The target is PTS sugar transporter subunit IIB.

Target sequence: MKIMAICGSGLGSSFMVEMNIKKVLKKLDIEAEVEHSDLSSAIPDTADLFVMAKDIADSARIPDDKLVVLSNIIDINELETKLRVYFQLK

Starting minibinder: SLEAERRRTAEQTIDNAREFLEHALKKGIHRREIRSILYQAKDRVRELAGPDDHVALGAIDDIINN

Structure prediction before any mutation:
Amino acid sequence: MKIMAICGSGLGSSFMVEMNIKKVLKKLDIEAEVEHSDLSSAIPDTADLFVMAKDIADSARIPDDKLVVLSNIIDINELETKLRVYFQLK
Amino acid sequence: SLEAERRRTAEQTIDNAREFLEHALKKGIHRREIRSILYQAKDRVRELAGPDDHVALGAIDDIINN
Repeated sequence: MKIMAICGSGLGSSFMVEMNIKKVLKKLDIEAEVEHSDLSSAIPDTADLFVMAKDIADSARIPDDKLVVLSNIIDINELETKLRVYFQLK
Repeated sequence: SLEAERRRTAEQTIDNAREFLEHALKKGIHRREIRSILYQAKDRVRELAGPDDHVALGAIDDIINN
């Protein structure tokens, strides 16, 4: 499974989201390939799940079932909650 | 309680900001981008802990200024 972290505000913010995804996946004991990229690489067939900031999610043409939208990329608790929902965990 | 959850989230945000700084520096991410993200983290900490929580705000300021 491949997860793509995408933010519109440069390499640092996409890296932050990627780092947080890896941290949450380790906590949840889930194996996945995690990468970060820019919005121009957000093509539905390039990953199984896209995690992106709310400010760019409306510009992305990603189906809702492949998309996790973060209102605050710094809040790792928000990310964990939404990934638990996506993976159907308690 | 809601307040206990907010305090835990603020502490997690501070810890995560510290870890981000360490990894971002090793990755060679530009200091300007790192600082921008750390200020976003400070805004979130202020929102969660309140503007008068000098312990939490001081902790995030120490990260920003290193």

All structures and changes in binding described here are computed predictions, not lab measurements.

The first trial applies p.Asn16Lys/p.Phe20Thr to the starting binder, whose Asn16 hydrogen-bonds to target Asn20 and Lys23 while its Phe20 rests against target Phe15, Met16 and Met19. Where these replacements are made, predicted affinity falls steeply, and the start remains the current lead. The variant cannot be placed reliably on the target. Losing either the aromatic ring or the hydrogen bonds could be responsible.

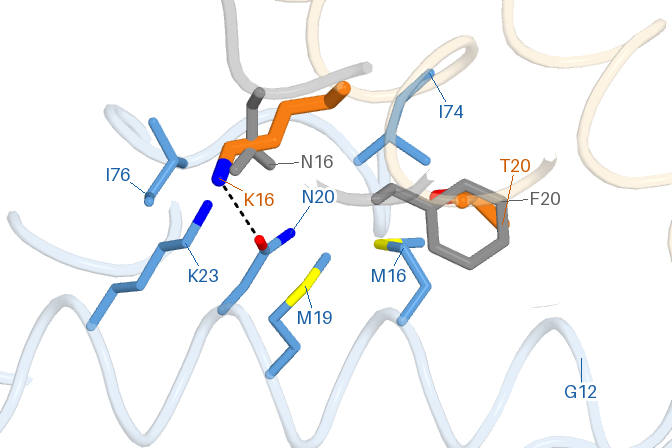
The p.Asn16Lys/p.Phe20Thr sites near target Met16, Met19, Asn20 and Lys23, with old side chains gray, new ones orange and target residues blue. Throughout, dashed lines are the polar contacts of just the one model drawn; some don't hold up in repeat predictions, and the text doesn't count them.

Next is p.His23Phe/p.Ala41Leu. Binder His23 lies against target Phe15, and binder Ala41 only grazes target Ile74. Following these replacements, the binder is expected to bind about as tightly as the current lead, so neither is kept. Phe23 reaches target Phe15 and Met19, and Leu41 meets target Met16 and Ile74, but binder Asn16 loses its hydrogen bond to target Lys23. The gains and the loss may cancel.

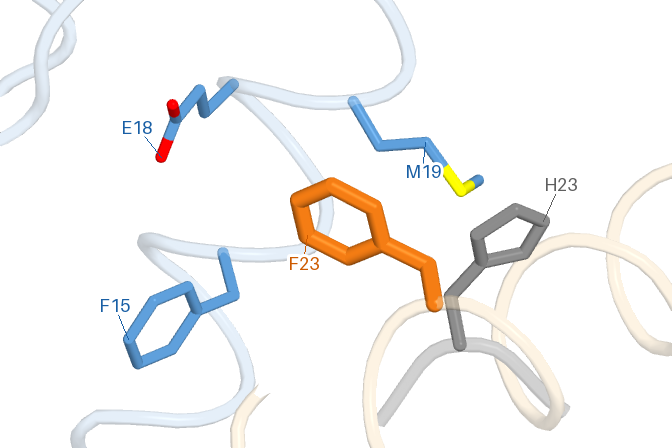
The p.His23Phe site beside target Phe15, Glu18 and Met19.

In p.Ile37His, the residue replaced sits in the binder's second helix, against target Gly12 and Ser13. After this change, the binder shows a large predicted loss in affinity relative to the current lead, and Ile37 stays. No dependable binding mode emerges. A polar, rigid ring probably fits poorly where an aliphatic side chain approaches such small target residues.

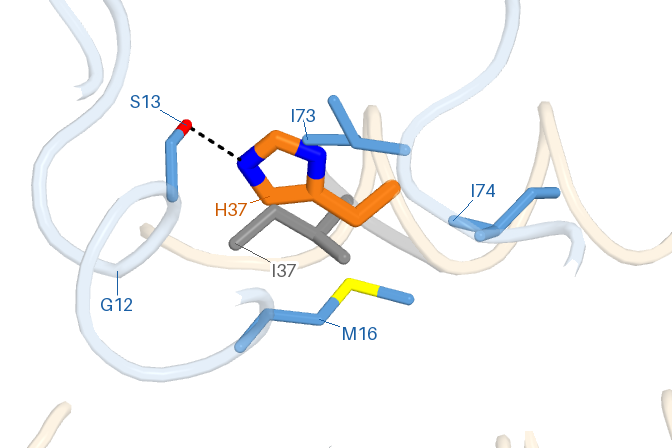
The p.Ile37His site with target Gly12, Ser13, Met16, Ile73 and Ile74.

The trial of p.Glu33Phe/p.Ala41Trp changes Glu33, which hydrogen-bonds to the backbone of target Gly12, and Ala41, at the edge of target Ile74. Introducing the pair greatly decreases modelled affinity, and it is dropped. There is no trustworthy complex to inspect. Phenylalanine cannot make that hydrogen bond and tryptophan may be too large, but their effects cannot be separated.

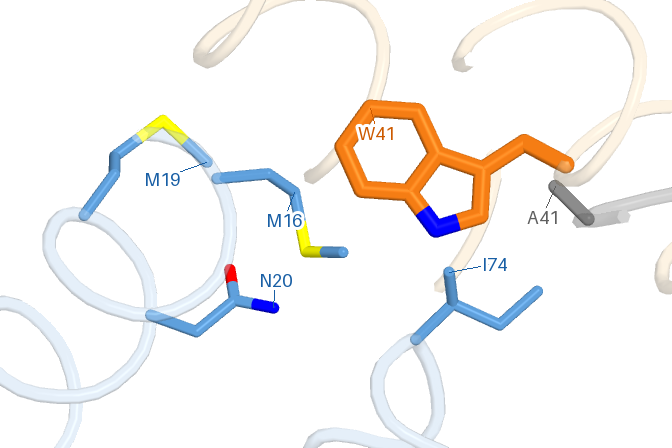
The p.Ala41Trp site among target Met16, Met19, Asn20 and Ile74.

Back in the first helix, p.Ala24Tyr replaces a methyl group that touches target Phe15. Given this replacement, computed binding drops sharply, so alanine is retained. The prediction settles on no convincing arrangement, plausibly because the space beside the target's ring has no room for a second ring.

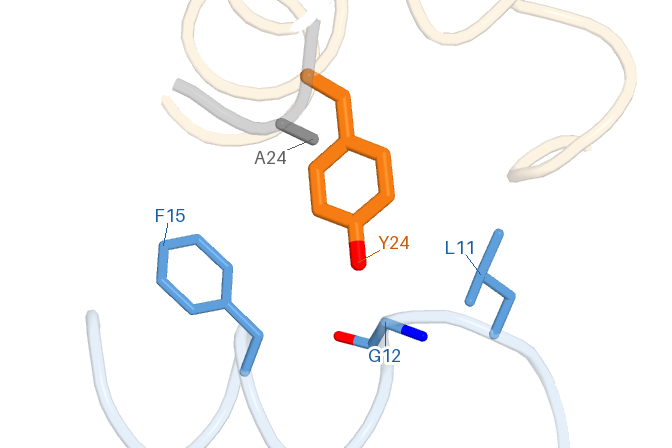
The p.Ala24Tyr site next to target Leu11, Gly12 and Phe15.

Earlier in the same helix, p.Thr9Gln alters a residue in contact with target Asn77. Where it is made, predicted affinity climbs, and this variant becomes the current lead. Gln9 touches the same asparagine, so the contacts do not explain the gain. A longer polar side chain may simply meet it more comfortably, and glutamine generally suits a helix better than threonine does.

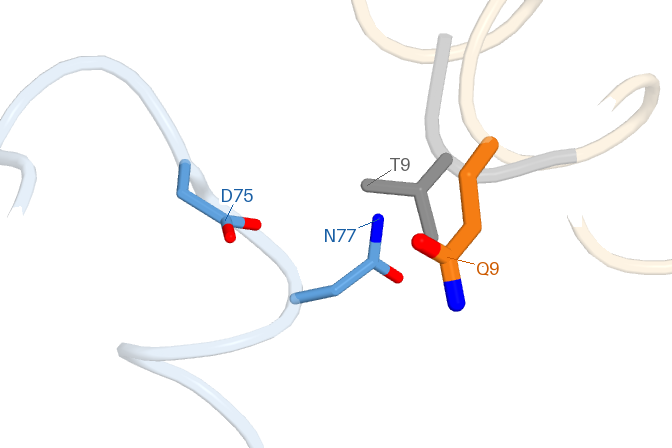
The p.Thr9Gln site with target Asp75 and Asn77.

With Gln9 in place, p.Arg44Asn changes the second-helix arginine that forms a salt bridge with target Asp75. Following this replacement, the binder is predicted to bind less tightly, and Arg44 stays. Asn44 leans on target Ile74 but makes no salt bridge, which suggests that a short neutral side chain cannot make up for the charge pair.

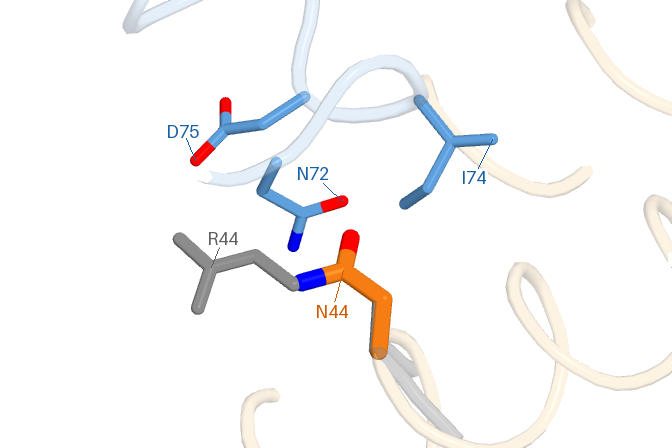
The p.Arg44Asn site near target Asn72, Ile74 and Asp75.

Then comes p.Glu33Trp, at the glutamate that hydrogen-bonds to the backbone of target Gly12. After it, the binder shows a computed loss in affinity, and the current lead stands. Trp33 contacts target Gly10, the hydrogen bond is gone, and binder Ile29 no longer touches target Gly12. This stretch of backbone seems to prefer a hydrogen-bond acceptor to extra nonpolar surface.

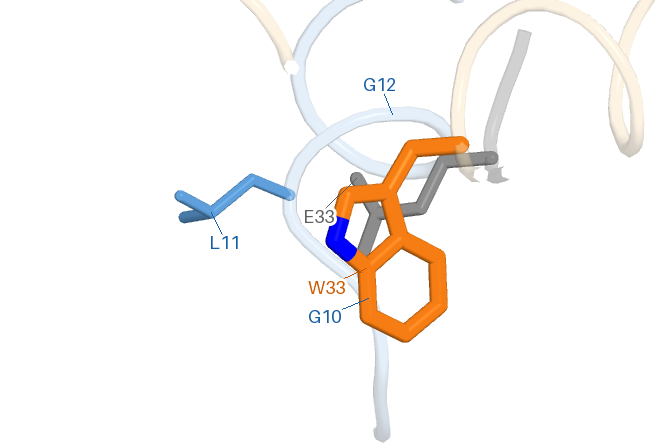
The p.Glu33Trp site beside target Gly10, Leu11 and Gly12.

The pair p.Gln9His/p.Ala24Thr changes Gln9, against target Asn77, and Ala24, which in the current lead only brushes target Phe15. Introducing both decreases predicted affinity, so neither carries forward. His9 keeps the Asn77 contact and hydrogen-bonds to target Asp75, while Thr24 has no steady partner. Binder Asn16 gains a hydrogen bond to the backbone of target Ile74, and binder Phe20 and Ala41 pick up target Gly12 and Ile74, respectively. However, binder Ile29 and Glu33 both lose target Gly12, and binder Gln40 loses target Ile74. The binder may have shifted unfavorably, through either replacement.

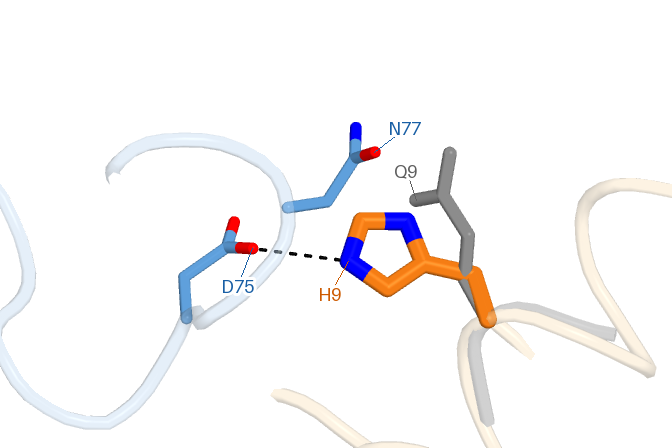
The p.Gln9His site with target Asp75 and Asn77.

In p.Ala24Val/p.Ile29Asn, the same alanine changes along with Ile29, a binder loop residue lying on target Gly12 and Phe15. Given the pair, modelled binding drops far below that of the current lead, and both are discarded. No reliable placement is found. Crowding by valine and a polar amide against the target's ring are both plausible causes.

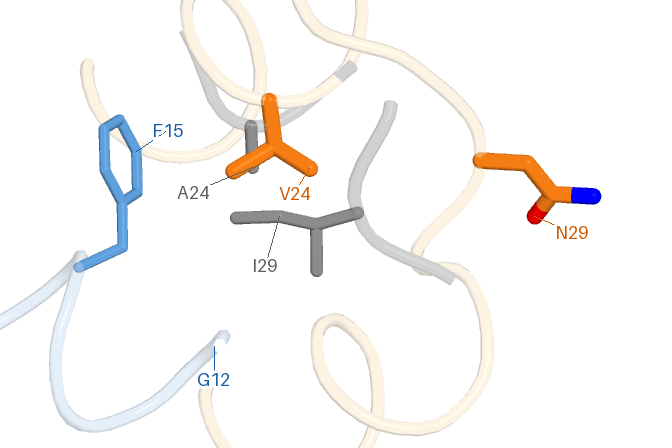
The p.Ala24Val/p.Ile29Asn variant laid onto the earlier design's pose, by target Gly12 and Phe15.

The next trial, p.Phe20Asp, replaces only the ring that spans target Phe15, Met16 and Met19. Where it is made, predicted affinity plunges, and Phe20 stays. The complex again cannot be modelled with confidence. Burying a carboxylate among nonpolar side chains is costly, and a need for hydrophobic bulk here would also fit the earlier variant containing Thr20.

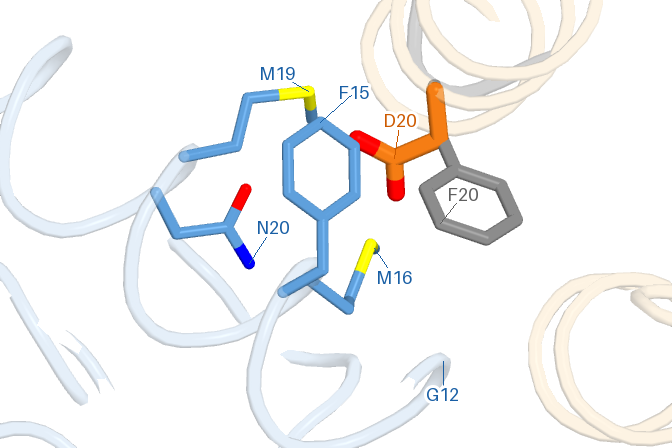
The p.Phe20Asp variant laid onto the earlier design's pose, by target Phe15, Met16 and Met19.

With p.Ile29Met, the loop residue on target Gly12 and Phe15 is changed alone. Following it, the binder is expected to bind less tightly, so isoleucine is kept. Met29 touches the same target residues, leaving no obvious explanation in the contacts. Perhaps the branched, less flexible isoleucine holds the loop more steadily.

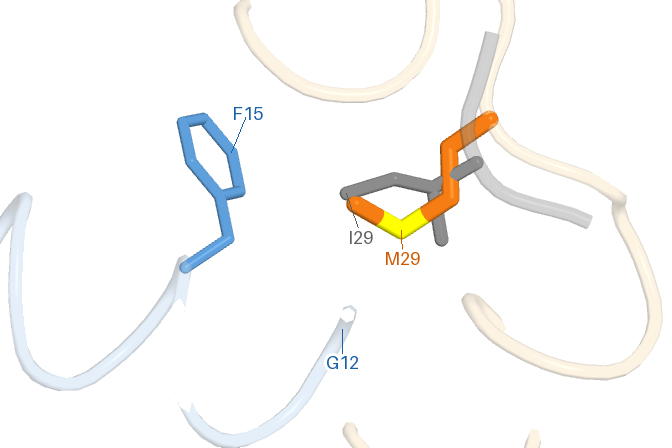
The p.Ile29Met site against target Gly12 and Phe15.

The replacement p.His23Leu revisits the first-helix histidine resting on target Phe15. After it, the binder shows a predicted gain in affinity and becomes the current lead. Leu23 contacts both Phe15 and Met19 of the target, and binder Arg44 adds a contact with target Ile74. Leucine probably matches this greasy patch better than the more polar histidine.

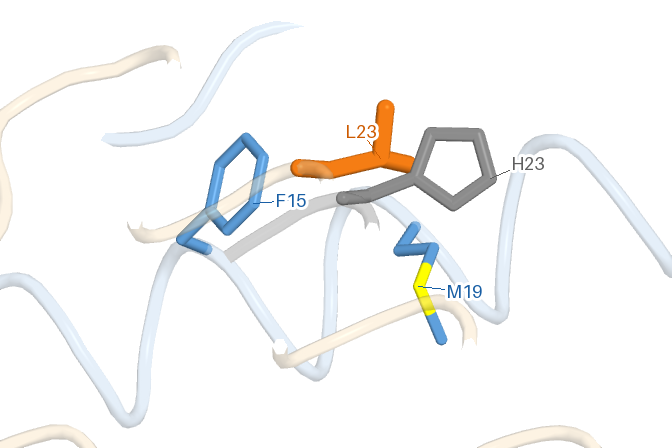
The p.His23Leu site with target Phe15 and Met19.

At the same position, p.Leu23Phe exchanges the leucine bridging target Phe15 and Met19 for an aromatic residue. Introducing it strongly decreases computed affinity, and Leu23 stays. Phe23 touches only target Phe15, while binder Ala24, Ile37 and Arg44 lose their contacts with target Phe15, Ser13 and Ile74, respectively. Shape appears to matter as well as hydrophobicity. Phe23 does reach target Met19 in the earlier trial alongside Leu41, but that variant has a different background and merely ties a design with His23.

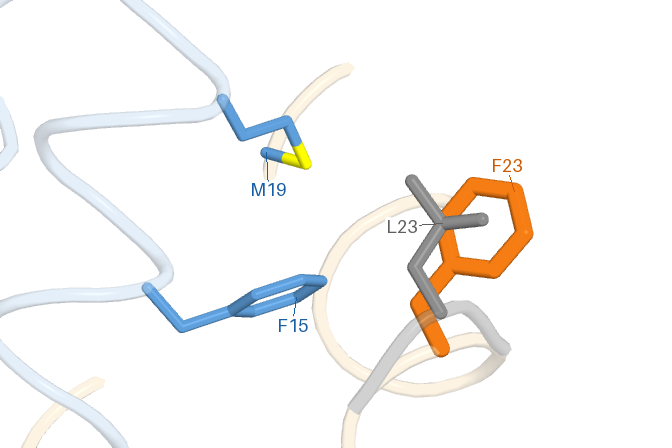
The p.Leu23Phe site with target Phe15 and Met19.

On the second helix, p.Ile37Val/p.Gln40Met changes Ile37, now touching target Gly12, Ser13 and Met16, and Gln40, which lies on target Ile74. Given both, predicted binding rises, making this the current lead. Val37 keeps the isoleucine's partners, Met40 covers target Ile73 and Ile74, and binder Ala41 also settles against target Ile74. A nonpolar methionine plausibly suits those isoleucines, although neither replacement is tested alone.

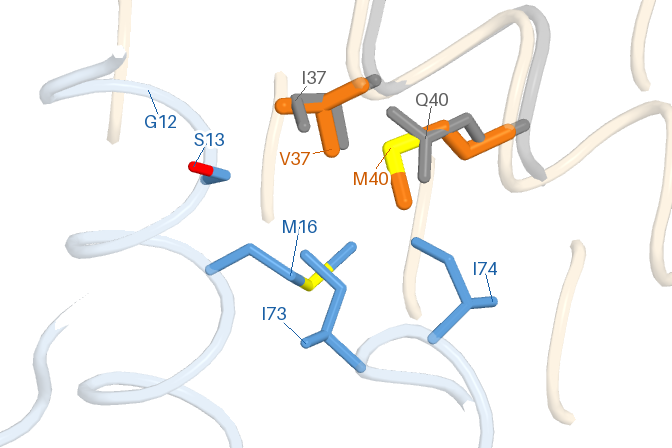
The p.Ile37Val/p.Gln40Met sites with target Gly12, Ser13, Met16, Ile73 and Ile74.

In p.Arg44Lys, the outgoing arginine contacts target Ile74 and pairs with target Asp75. Where this replacement is made, modelled affinity is roughly preserved, and the current lead keeps Arg44. Lys44 retains the salt bridge and lies against both target residues. Taken with the asparagine variant, this suggests that a positive charge with enough reach is what counts.

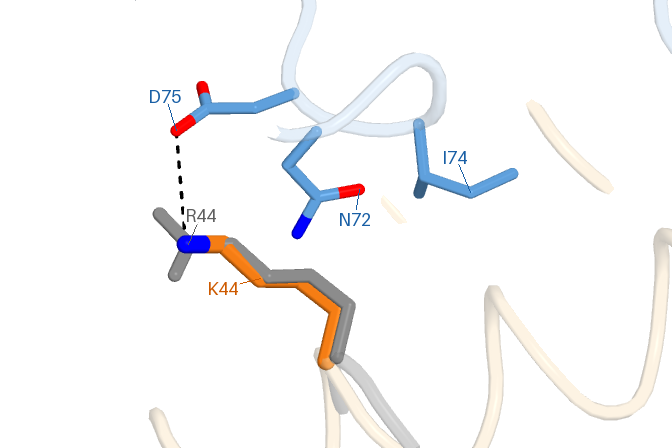
The p.Arg44Lys site near target Asn72, Ile74 and Asp75.

The pair p.Ala17Ser/p.Asn66Gln involves a first-helix residue and the binder's C-terminal residue, neither in steady contact with the target. Following these replacements, the binder is predicted to bind more tightly, and both join the current lead. Ser17 and Gln66 have no consistent target partners either, so the contacts offer no explanation. An indirect effect on the binder's shape is possible.

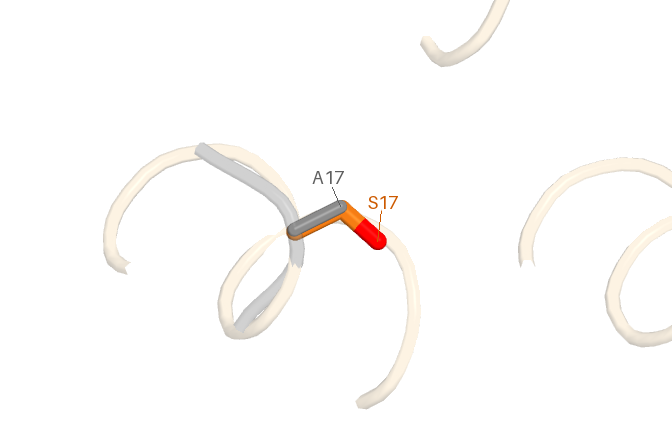
The p.Ala17Ser site, with no target residue close enough to be drawn.

The replacement p.Asn16Thr changes the asparagine that hydrogen-bonds to target Asn20 and Lys23. After it, the binder shows a predicted loss in affinity, so Asn16 is retained. Thr16 touches target Lys23 but makes neither hydrogen bond, and binder Glu19 no longer nestles against that lysine. Threonine's hydroxyl probably lacks the reach and geometry of the amide.

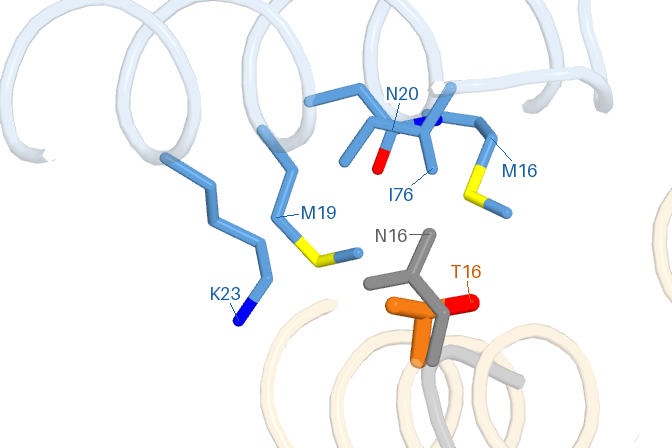
The p.Asn16Thr site among target Met16, Met19, Asn20, Lys23 and Ile76.

The best design overall carries p.Thr9Gln/p.Ala17Ser/p.His23Leu/p.Ile37Val/p.Gln40Met/p.Asn66Gln. Its predicted binding is far better than that of the start, and its interface is modelled with confidence.

Final sequence: SLEAERRRQAEQTIDNSREFLELALKKGIHRREIRSVLYMAKDRVRELAGPDDHVALGAIDDIINQ

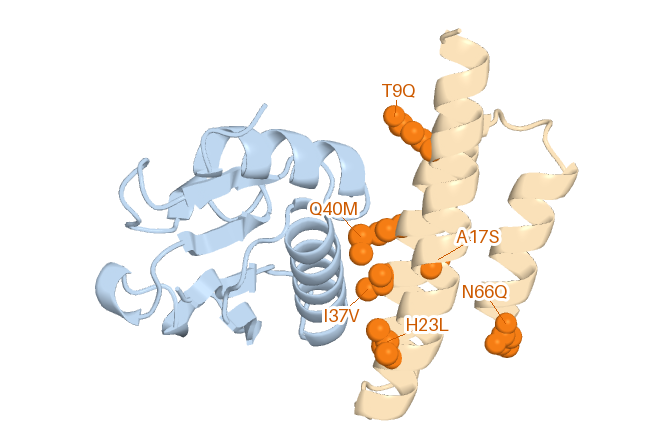
The whole final complex, with the target pale blue, the binder pale orange and side chains that differ from the start as orange spheres.

For this target, the predictions favor a closely fitted nonpolar surface over its Gly12, Phe15, Met16 and Met19. On the binder, that means phenylalanine at 20, leucine at 23, a small alanine at 24, isoleucine at 29 and a branched aliphatic residue at 37. Binder Met40, favored together with Val37, extends that surface onto target Ile73 and Ile74.

Around this core, the predictions favor specific polar partners: binder Asn16 for target Asn20 and Lys23, binder Glu33 for the backbone of target Leu11 and Gly12, arginine or lysine at binder position 44 for target Asp75, and binder Gln9 beside target Asn77. In the final model, binder Gln12 also hydrogen-bonds to target Asn77, binder Glu19 pairs with target Lys23, and binder Lys27 lies on target Phe15, though none of these is varied. The changes to avoid are polar or charged residues at 20 and 37, bulky rings at 24 and 33, phenylalanine in place of Leu23, and replacements that give up the hydrogen bonds at 16 and 33 or the salt bridge at 44.